Mutations in a minibinder against a Bacteroidota tetratricopeptide repeat protein

Target, a tetratricopeptide repeat protein from Bacteroidota (possibly one domain of it): MKDELNGSLVMVIDRQNPGAAARIGLMGEINIDQNSAHVSFGDLHREIVDANDIRVLKDRSSLYRDLLSKTADIDLGDFKTLFKINMLQDRGDPASILEAYHLLQNNPSAINSATDILSDFQRATQPLHPEALKVFSR

Starting binder: EEELEEFEEELEEFLDELMSRFGGRGRRKVEKLKEAIRRGESEEEILELVFDLAKVLFRLGDEDIAEELLDYFLRYLRARRRRR

The two are predicted to dock like this:
Amino acid sequence: MKDELNGSLVMVIDRQNPGAAARIGLMGEINIDQNSAHVSFGDLHREIVDANDIRVLKDRSSLYRDLLSKTADIDLGDFKTLFKINMLQDRGDPASILEAYHLLQNNPSAINSATDILSDFQRATQPLHPEALKVFSR
Amino acid sequence: EEELEEFEEELEEFLDELMSRFGGRGRRKVEKLKEAIRRGESEEEILELVFDLAKVLFRLGDEDIAEELLDYFLRYLRARRRRR
């Protein structure tokens, strides 16, 4: 088929500098052998980023199920953030997905609940149905 | 203790206020939620109705009201779990 994650908006979190602000970029070519991907941050600024530092929003249906099953276990502020993200995923257009990542920048405690680490996603060997994840075209 | 009864009374008053703000479809969603609570439906079924209603409120631009609804139900569900 086609590269399923190429062209996806992602969040980059530097594990070696946890105080640094999370960045939002557009993921390009993934290098499985080096466990890395190209990420563009605009203005022709591109980096090769370790896949353990790249986060992708969870599948919309998976996040919805998490909200239903973990309602009382999630901090109230995080729950509200995650619910808004899930609604933005319902729209699915690139501006809505960008806003979802902005919500995570403003509430970092919700990041782990809202995203998968790219390295873990690749190791699963069962890709989520990529057609449902392709919200970004170009 | 009587804390759960107080939550249920506060929640019913809040839902009644929501019904007065909505026309047709929104009122029906609130009524379904009230019935589900009275019938003792599962937490998952009640939460799905709450999420549906909250989504309507967000789409209408009533974000503060939607967040208040979610706050009430999270408190309600936590109180309900303690009674078990």
């Amino acid at each position: 088929m086609k590269d399923e994650l190429n062209g996806s908006l992602v969040m980059v979190i530097d594990r070696q500098n946890p105080g640094a602000a999370a960045r939002i970029g557009l993921m390009g070519e993934i290098n499985i052998d080096q466990n890395s991907a190209h990420v563009s941050f605009g203005d022709l600024h591109r980096e090769i980023v370790d896949a353990n530092d790249i986060r992708v929003l969870k599948d919309r249906s998976s996040l919805y199920r998490d909200l239903l099953s973990k309602t009382a276990d999630i901090d109230l502020g995080d729950f509200k953030t995650l619910f808004k993200i899930n609604m933005l995923q319902d729209r699915g257009d690139p501006a809505s997905i960008l806003e979802a990542y902005h919500l995570l920048q403003n509430n970092p405690s919700a990041i782990n609940s809202a995203t998968d680490i790219l390295s873990d996603f690749q190791r699963a060997t069962q890709p989520l149905h990529p057609e449902a994840l392709k919200v970004f075209s170009r | 203790e009587e804390e759960l009864e107080e939550f249920e009374e506060e929640l019913e008053e809040f839902l009644d206020e929501l019904m007065s703000r909505f026309g047709g479809r929104g009122r029906r969603k609130v009524e379904k939620l009230k019935e589900a609570i009275r019938r003792g439906e599962s937490e998952e079924e009640i939460l799905e109705l709450v999420f549906d209603l909250a989504k309507v409120l967000f789409r209408l631009g009533d974000e503060d009201i939607a967040e208040e609804l979610l706050d009430y139900f999270l408190r309600y569900l936590r109180a309900r779990r303690r009674r078990r």

All structures and binding changes described here are computed predictions, not laboratory measurements.

Design 1. The starting binder, which serves as the reference until a design surpasses it, receives p.Glu48Met. Glu48, in binder helix 3, rests against target Leu68. The predicted effect on binding is neutral, and the reference stands. Methionine keeps the contact, which suggests that the carbon stem of glutamate already serves this leucine adequately.

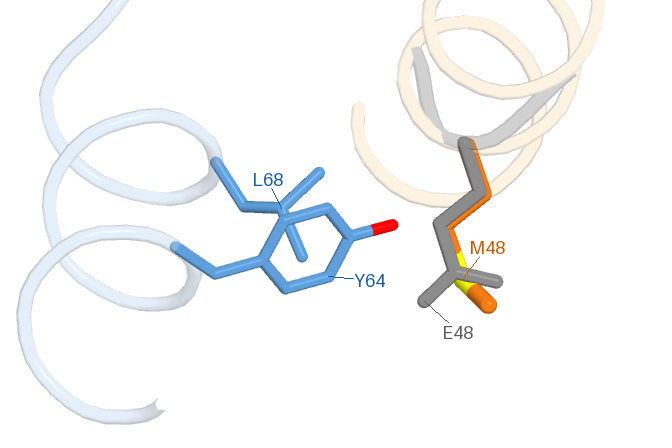
p.Glu48Met beside target Tyr64 and Leu68, with the old side chain in gray, the new one in orange and target residues in blue. Dashes in these pictures mark polar contacts in a single prediction; the discussion ignores those that don't recur across predictions.

Design 2. p.Leu47Gln/p.Asp71Lys alters binder Leu47 in helix 3, which contacts target Leu68 and Thr71, and binder Asp71 in helix 4, which touches target Leu76 and forms a salt bridge with target Lys80. After these mutations, the binder is expected to lose affinity relative to the reference. Neither new residue can be placed reliably. A polar amide on a largely nonpolar patch and a positive charge facing Lys80 are both plausible costs.

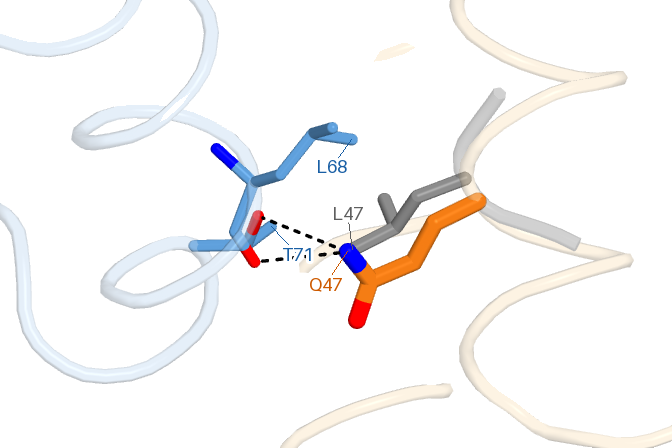
p.Leu47Gln with target Leu68 and Thr71.

Design 3. p.Glu48Val/p.Arg78Glu replaces the binder glutamate lying on target Leu68 and a helix 4 arginine that hydrogen-bonds to the backbone of target Ala72 and Ile74. With both mutations, the modelled complex is about as stable as before, and the reference is unchanged. The pose is uncertain, however, so this only tentatively suggests that both original side chains are dispensable.

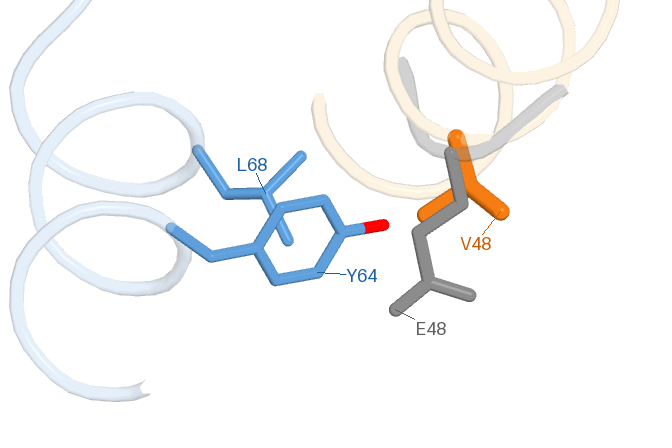
p.Glu48Val with target Tyr64 and Leu68.

Design 4. p.Leu47Tyr changes only the binder leucine that meets target Leu68 and Thr71. Bearing this mutation, the binder is predicted to bind less strongly. No dependable placement emerges for the tyrosine. Its rigid ring may be too bulky for a site that accommodates leucine.

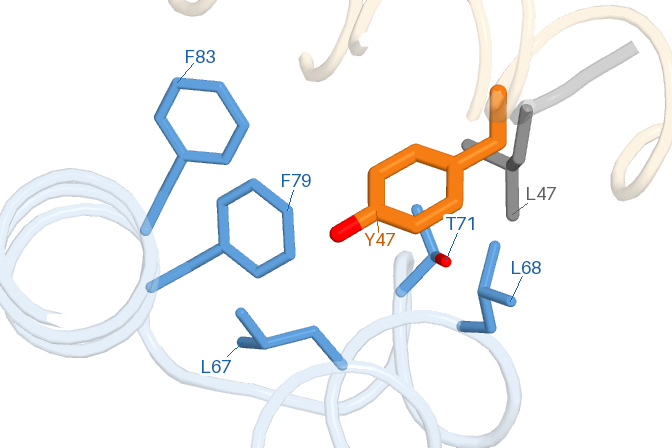
p.Leu47Tyr with target Leu67, Leu68, Thr71, Phe79 and Phe83.

Design 5. p.Phe58Leu/p.Arg81Val affects binder Phe58 in helix 3, which lies against target Phe83, Lys84 and Met87, and binder Arg81 in helix 4, which contacts target Ala72. In terms of computed binding, the pair is a step backward. The new contacts are unresolved. Both replacements are smaller, so lost aromatic surface, lost reach toward the target loop, or both could be responsible.

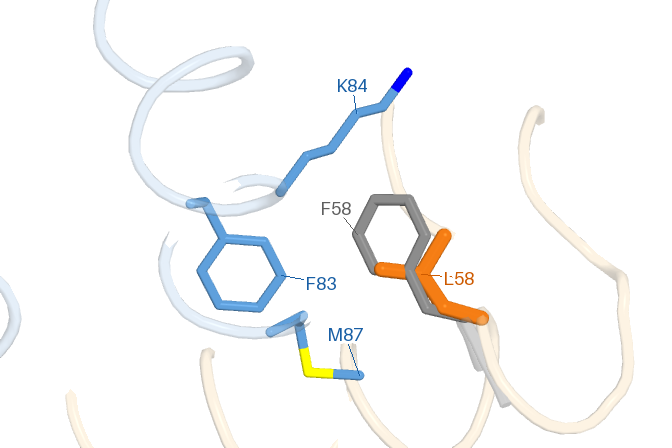
p.Phe58Leu with target Phe83, Lys84 and Met87.

Design 6. In p.Arg59Glu/p.Asp71Ser, the outgoing binder residues are Arg59 in helix 3, which grazes target Met87, and Asp71, which touches target Leu76 and pairs with target Lys80. This variant keeps roughly the same predicted affinity and is not carried forward. Glu59 finds no lasting partner, while Ser71 hydrogen-bonds to Lys80. A neutral hydrogen-bond acceptor may therefore substitute for the salt bridge.

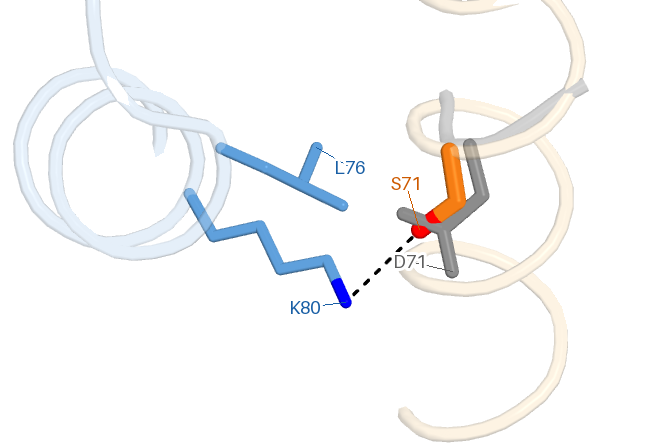
p.Asp71Ser with target Leu76 and Lys80.

Design 7. p.Phe51Leu/p.Leu74Phe exchanges side chains between binder helices 3 and 4. Phe51 contacts target Tyr64, Leu67, Leu68, Phe79 and Phe83, and Leu74 contacts target Thr71, Leu76 and Phe79. The predicted binding outlook is strongly positive, and this design becomes the reference. Leu51 retains its partners except Leu67, and Phe74 sits on Leu76 and Phe79. The salt bridge to target Asp90 passes from binder Lys55 to Arg59. Moving the ring may let the helices settle more snugly on this hydrophobic surface, although neither mutation can be credited alone.

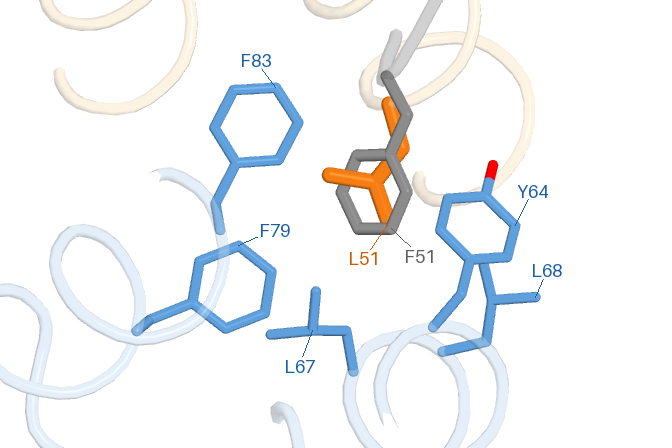
p.Phe51Leu with target Tyr64, Leu67, Leu68, Phe79 and Phe83.

Design 8. p.Arg78Ile/p.Arg81Gln removes binder arginines that now only brush the target, Arg78 at Leu76 and Arg81 at Thr71 and Ala72. After these mutations, the binder shows a computed loss in affinity. Ile78 makes no persistent contact, and Gln81 just reaches Ala72. Such faint contacts explain little, though the loss of positive charge near an acidic target residue, Asp73, might contribute.

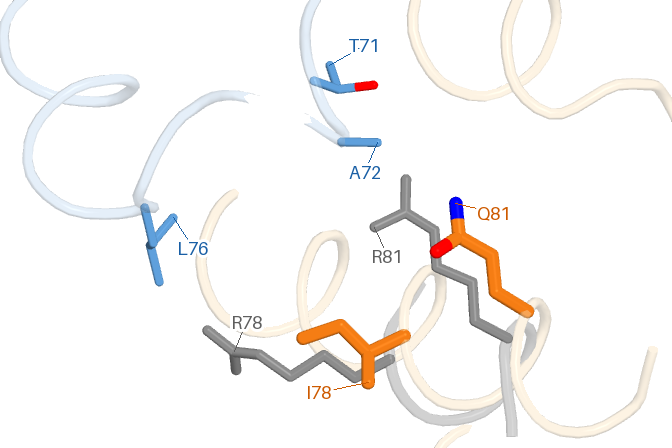
p.Arg78Ile/p.Arg81Gln with target Thr71, Ala72 and Leu76.

Design 9. p.Lys55Phe replaces a binder helix 3 lysine that, in the reference, lies along target Tyr64, Phe83 and Met87. With this mutation, the complex is expected to be less stable. Phe55 retains only Met87, while binder Leu77 picks up a contact with target Thr71. The long, flexible lysine apparently follows this surface better than a rigid ring does.

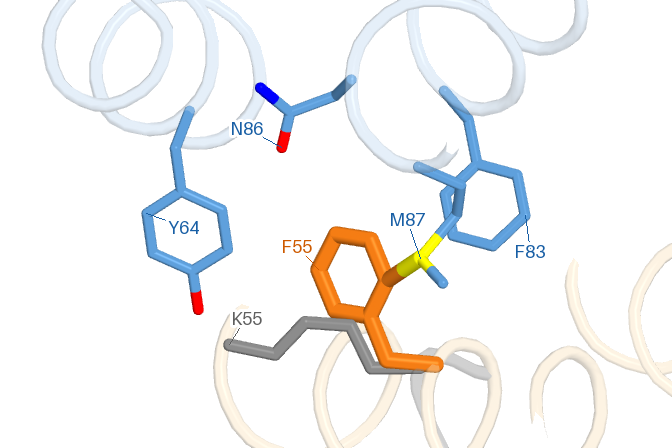
p.Lys55Phe with target Tyr64, Phe83, Asn86 and Met87.

Design 10. p.Leu47Phe again alters the binder leucine on target Leu68 and Thr71. Carrying it, the binder binds less strongly in the prediction. Phe47 keeps Leu68 and reaches target Phe79, but gives up Thr71. Since tyrosine also fares poorly here, ring size or shape is a likelier problem than the tyrosine hydroxyl.

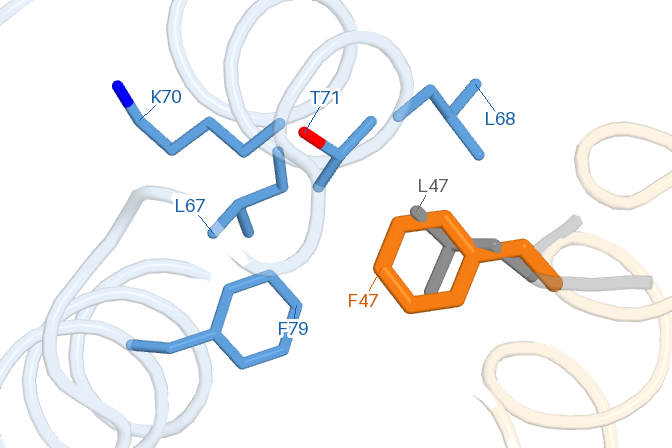
p.Leu47Phe with target Leu67, Leu68, Lys70, Thr71 and Phe79.

Design 11. p.Glu63Trp/p.Leu70Arg changes binder helix 4, where Glu63 forms a salt bridge with target Arg91 and Leu70 rests on target Phe79 and Phe83. For predicted binding, this is a large step backward. Neither replacement has a trustworthy pose. Arginine would bring charge into an aromatic patch beside target Lys80, and tryptophan cannot keep the salt bridge; either could be costly.

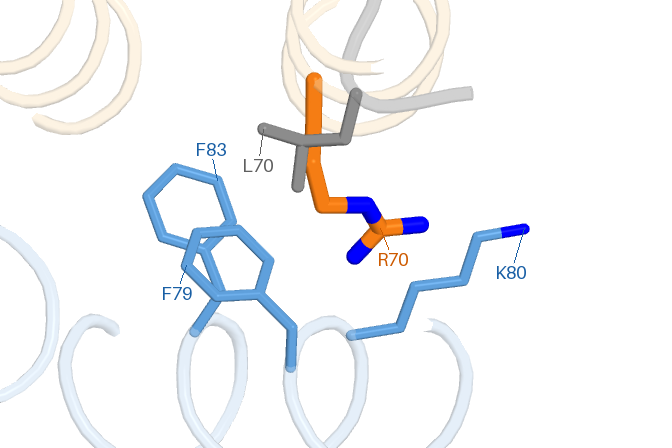
p.Leu70Arg with target Phe79, Lys80 and Phe83.

Design 12. p.Leu70Phe acts only on the binder leucine facing target Phe79 and Phe83. This variant gains predicted affinity and becomes the reference. Phe70 keeps both aromatic partners and adds target Lys80, while binder Arg59 now rests on target Met87. The larger ring probably fills the space between the target phenylalanines and the lysine's carbon stem more completely.

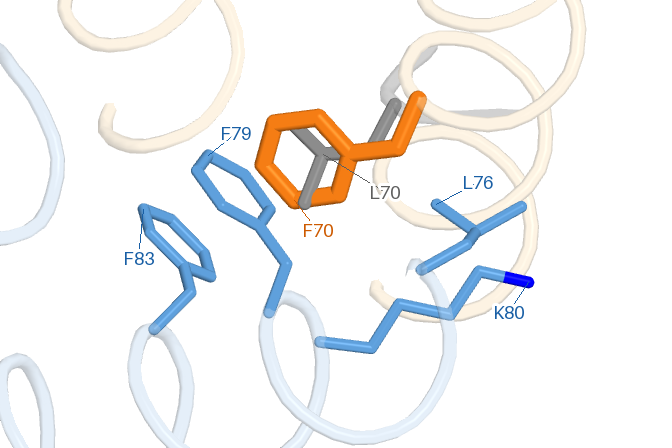
p.Leu70Phe with target Leu76, Phe79, Lys80 and Phe83.

Design 13. p.Phe58His/p.Arg81Lys replaces binder Phe58, now on target Phe83 and Met87, and binder Arg81, which hydrogen-bonds to target Thr71 and touches Ala72. The computed outlook for binding is negative. His58 keeps the same neighbours, Lys81 retains only Ala72, and binder Arg59 loses both target Met87 and its salt bridge to Asp90. The smaller, more polar ring and the missing hydrogen bond are both candidate causes.

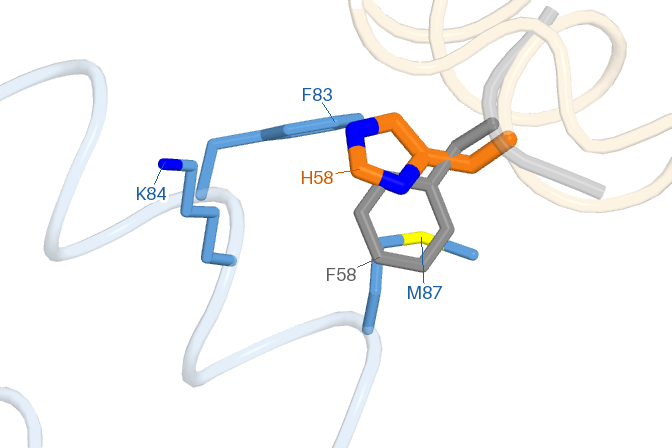
p.Phe58His with target Phe83, Lys84 and Met87.

Design 14. p.Glu8Lys reverses a charge in binder helix 1, at a residue with no sustained target contact. Afterward, the binder shows approximate parity with the reference in predicted affinity, and the mutation is not kept. Lys8 is likewise out of contact, which probably explains the indifference.

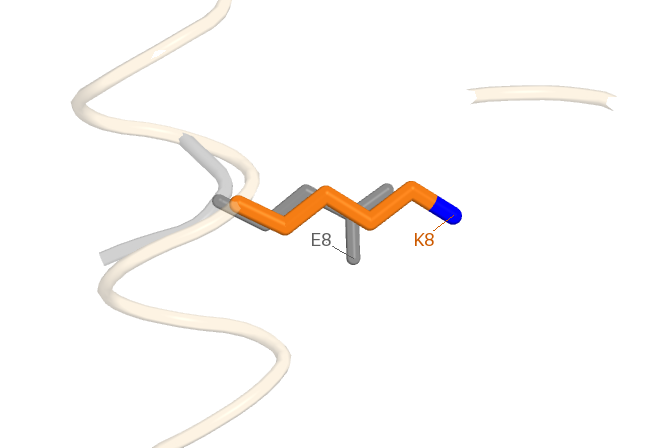
p.Glu8Lys, with no target residue near enough to be drawn.

Design 15. p.Lys55Leu returns to the binder lysine spanning target Tyr64, Phe83 and Met87. With this mutation, the modelled complex is much less stable. Leu55 touches only Met87. Binder Leu47 and Arg81 also lose their contacts with target Thr71, and binder Arg59 leaves Met87, suggesting a wider shift in the fit. As with phenylalanine, hydrophobicity does not seem to replace the reach, or perhaps the charge, of lysine.

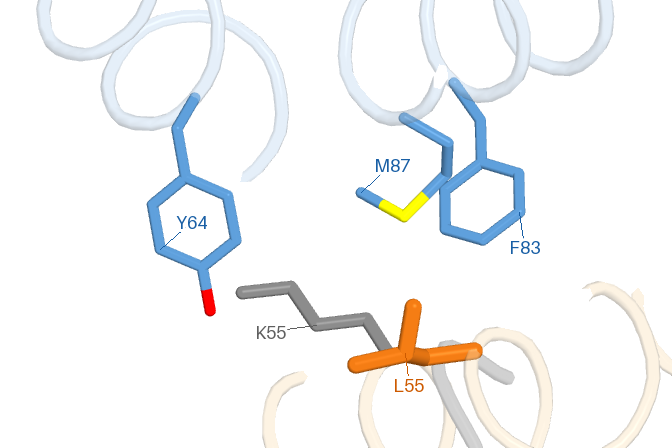
p.Lys55Leu with target Tyr64, Phe83 and Met87.

Design 16. p.Phe70Met/p.Phe74Leu replaces binder Phe70, on target Phe79, Lys80 and Phe83, and binder Phe74, on target Leu76 and Phe79. Bearing both mutations, the binder is expected to bind far less strongly. The new side chains cannot be located with confidence. Removing both rings around Phe79 probably leaves the hydrophobic centre underfilled, although their separate contributions are unknown.

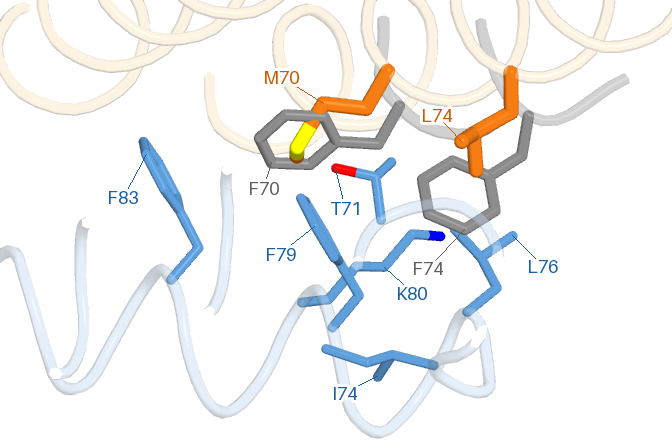
p.Phe70Met/p.Phe74Leu with target Thr71, Ile74, Leu76, Phe79, Lys80 and Phe83.

Design 17. p.Phe58Ile changes only the binder ring that meets target Phe83 and Met87. In terms of predicted binding, it is a major setback. Ile58 keeps both partners, and binder Glu63 gains a salt bridge with target Lys84, so the contacts alone do not explain the loss. Together with the leucine and histidine designs, the result suggests a need for a broad, flat, nonpolar side chain. Isoleucine's branching near the backbone may also suit the helix less well.

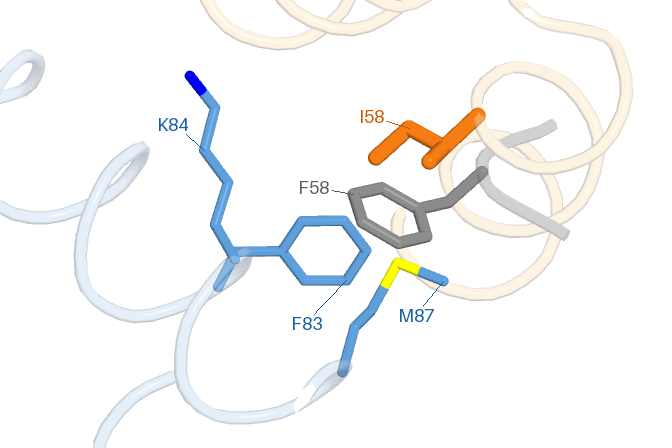
p.Phe58Ile with target Phe83, Lys84 and Met87.

Design 18. p.Glu44Arg/p.Glu67Ser affects binder Glu44 in helix 3, which skims target Leu68, and binder Glu67 in helix 4, which touches target Lys80 and forms a salt bridge with Lys84. The variant gains affinity in the prediction and becomes the reference. Arg44 lies against Leu68, and Ser67 both contacts and hydrogen-bonds to Lys80. Binder Phe58 now reaches Lys84, and binder Glu63 takes over the salt bridge to it. Better cover of Leu68 and rearranged pairing with the lysines may both help, but the mutations are not tested separately.

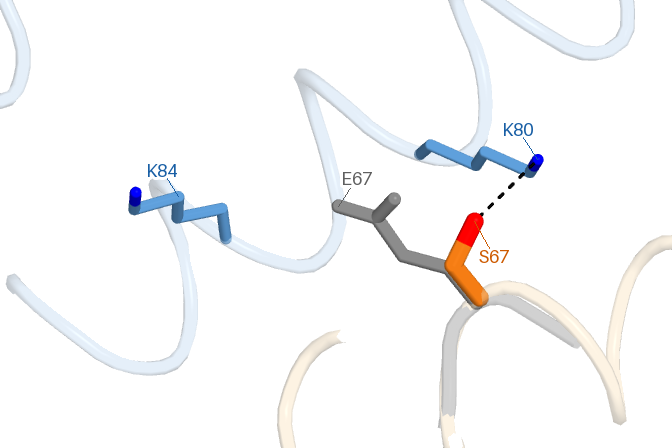
p.Glu67Ser with target Lys80 and Lys84.

Design 19. p.Leu77Thr replaces a binder helix 4 leucine in marginal contact with target Thr71. The predicted binding outlook is neutral, and the reference stands. Thr77 makes no steady contact, while binder Glu43 gains a hydrogen bond to Thr71. The leucine probably contributes little, or the new bond offsets its loss.

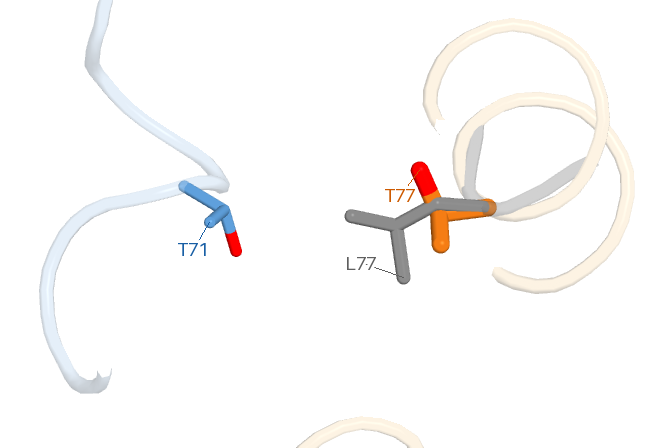
p.Leu77Thr with target Thr71.

The best design overall is design 18, which carries p.Glu44Arg/p.Phe51Leu/p.Glu67Ser/p.Leu70Phe/p.Leu74Phe. Its interface is modelled with confidence, and its predicted binding is far better than that of the starting binder.

Final binder: EEELEEFEEELEEFLDELMSRFGGRGRRKVEKLKEAIRRGESEREILELVLDLAKVLFRLGDEDIASELFDYFFRYLRARRRRR

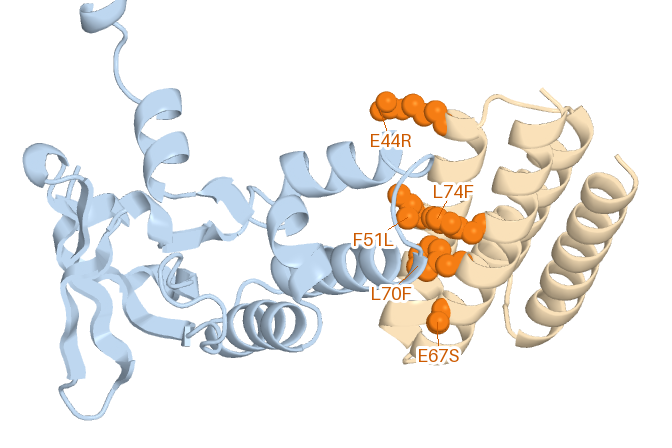
The final complex, with the target in pale blue, the binder in pale orange and side chains that differ from the start as orange spheres.

The predictions favor a binder whose helices 3 and 4 closely cover the hydrophobic surface formed by target Tyr64, Leu68, Leu76, Phe79, Phe83 and Met87. On the binder, this means leucine at 47, phenylalanine at 58 and 70, and the combination of Leu51 with Phe74, with Ala54 also resting on target Phe83. Position 55 is best served by the long, flexible lysine.

Around this centre, the favored binder offers polar partners: Ser67 and Asp71 for target Lys80, Glu63 for target Lys84, Arg59 for target Asp90, and Arg81 for the target loop at Thr71 and Ala72, while Arg44 adds cover over target Leu68. Support for these is less direct, because they are only changed in pairs, and losing Arg59 and Asp71 together is tolerated in design 6. Binder positions 8, 48 and 77 accept the replacements tried.

The predictions disfavor aromatic rings at binder position 47, leucine or phenylalanine at 55, and smaller side chains at 58. On the evidence of paired mutations, they also argue against removing the rings at 70 and 74 together, or placing a positive charge at 70 or 71, near target Lys80.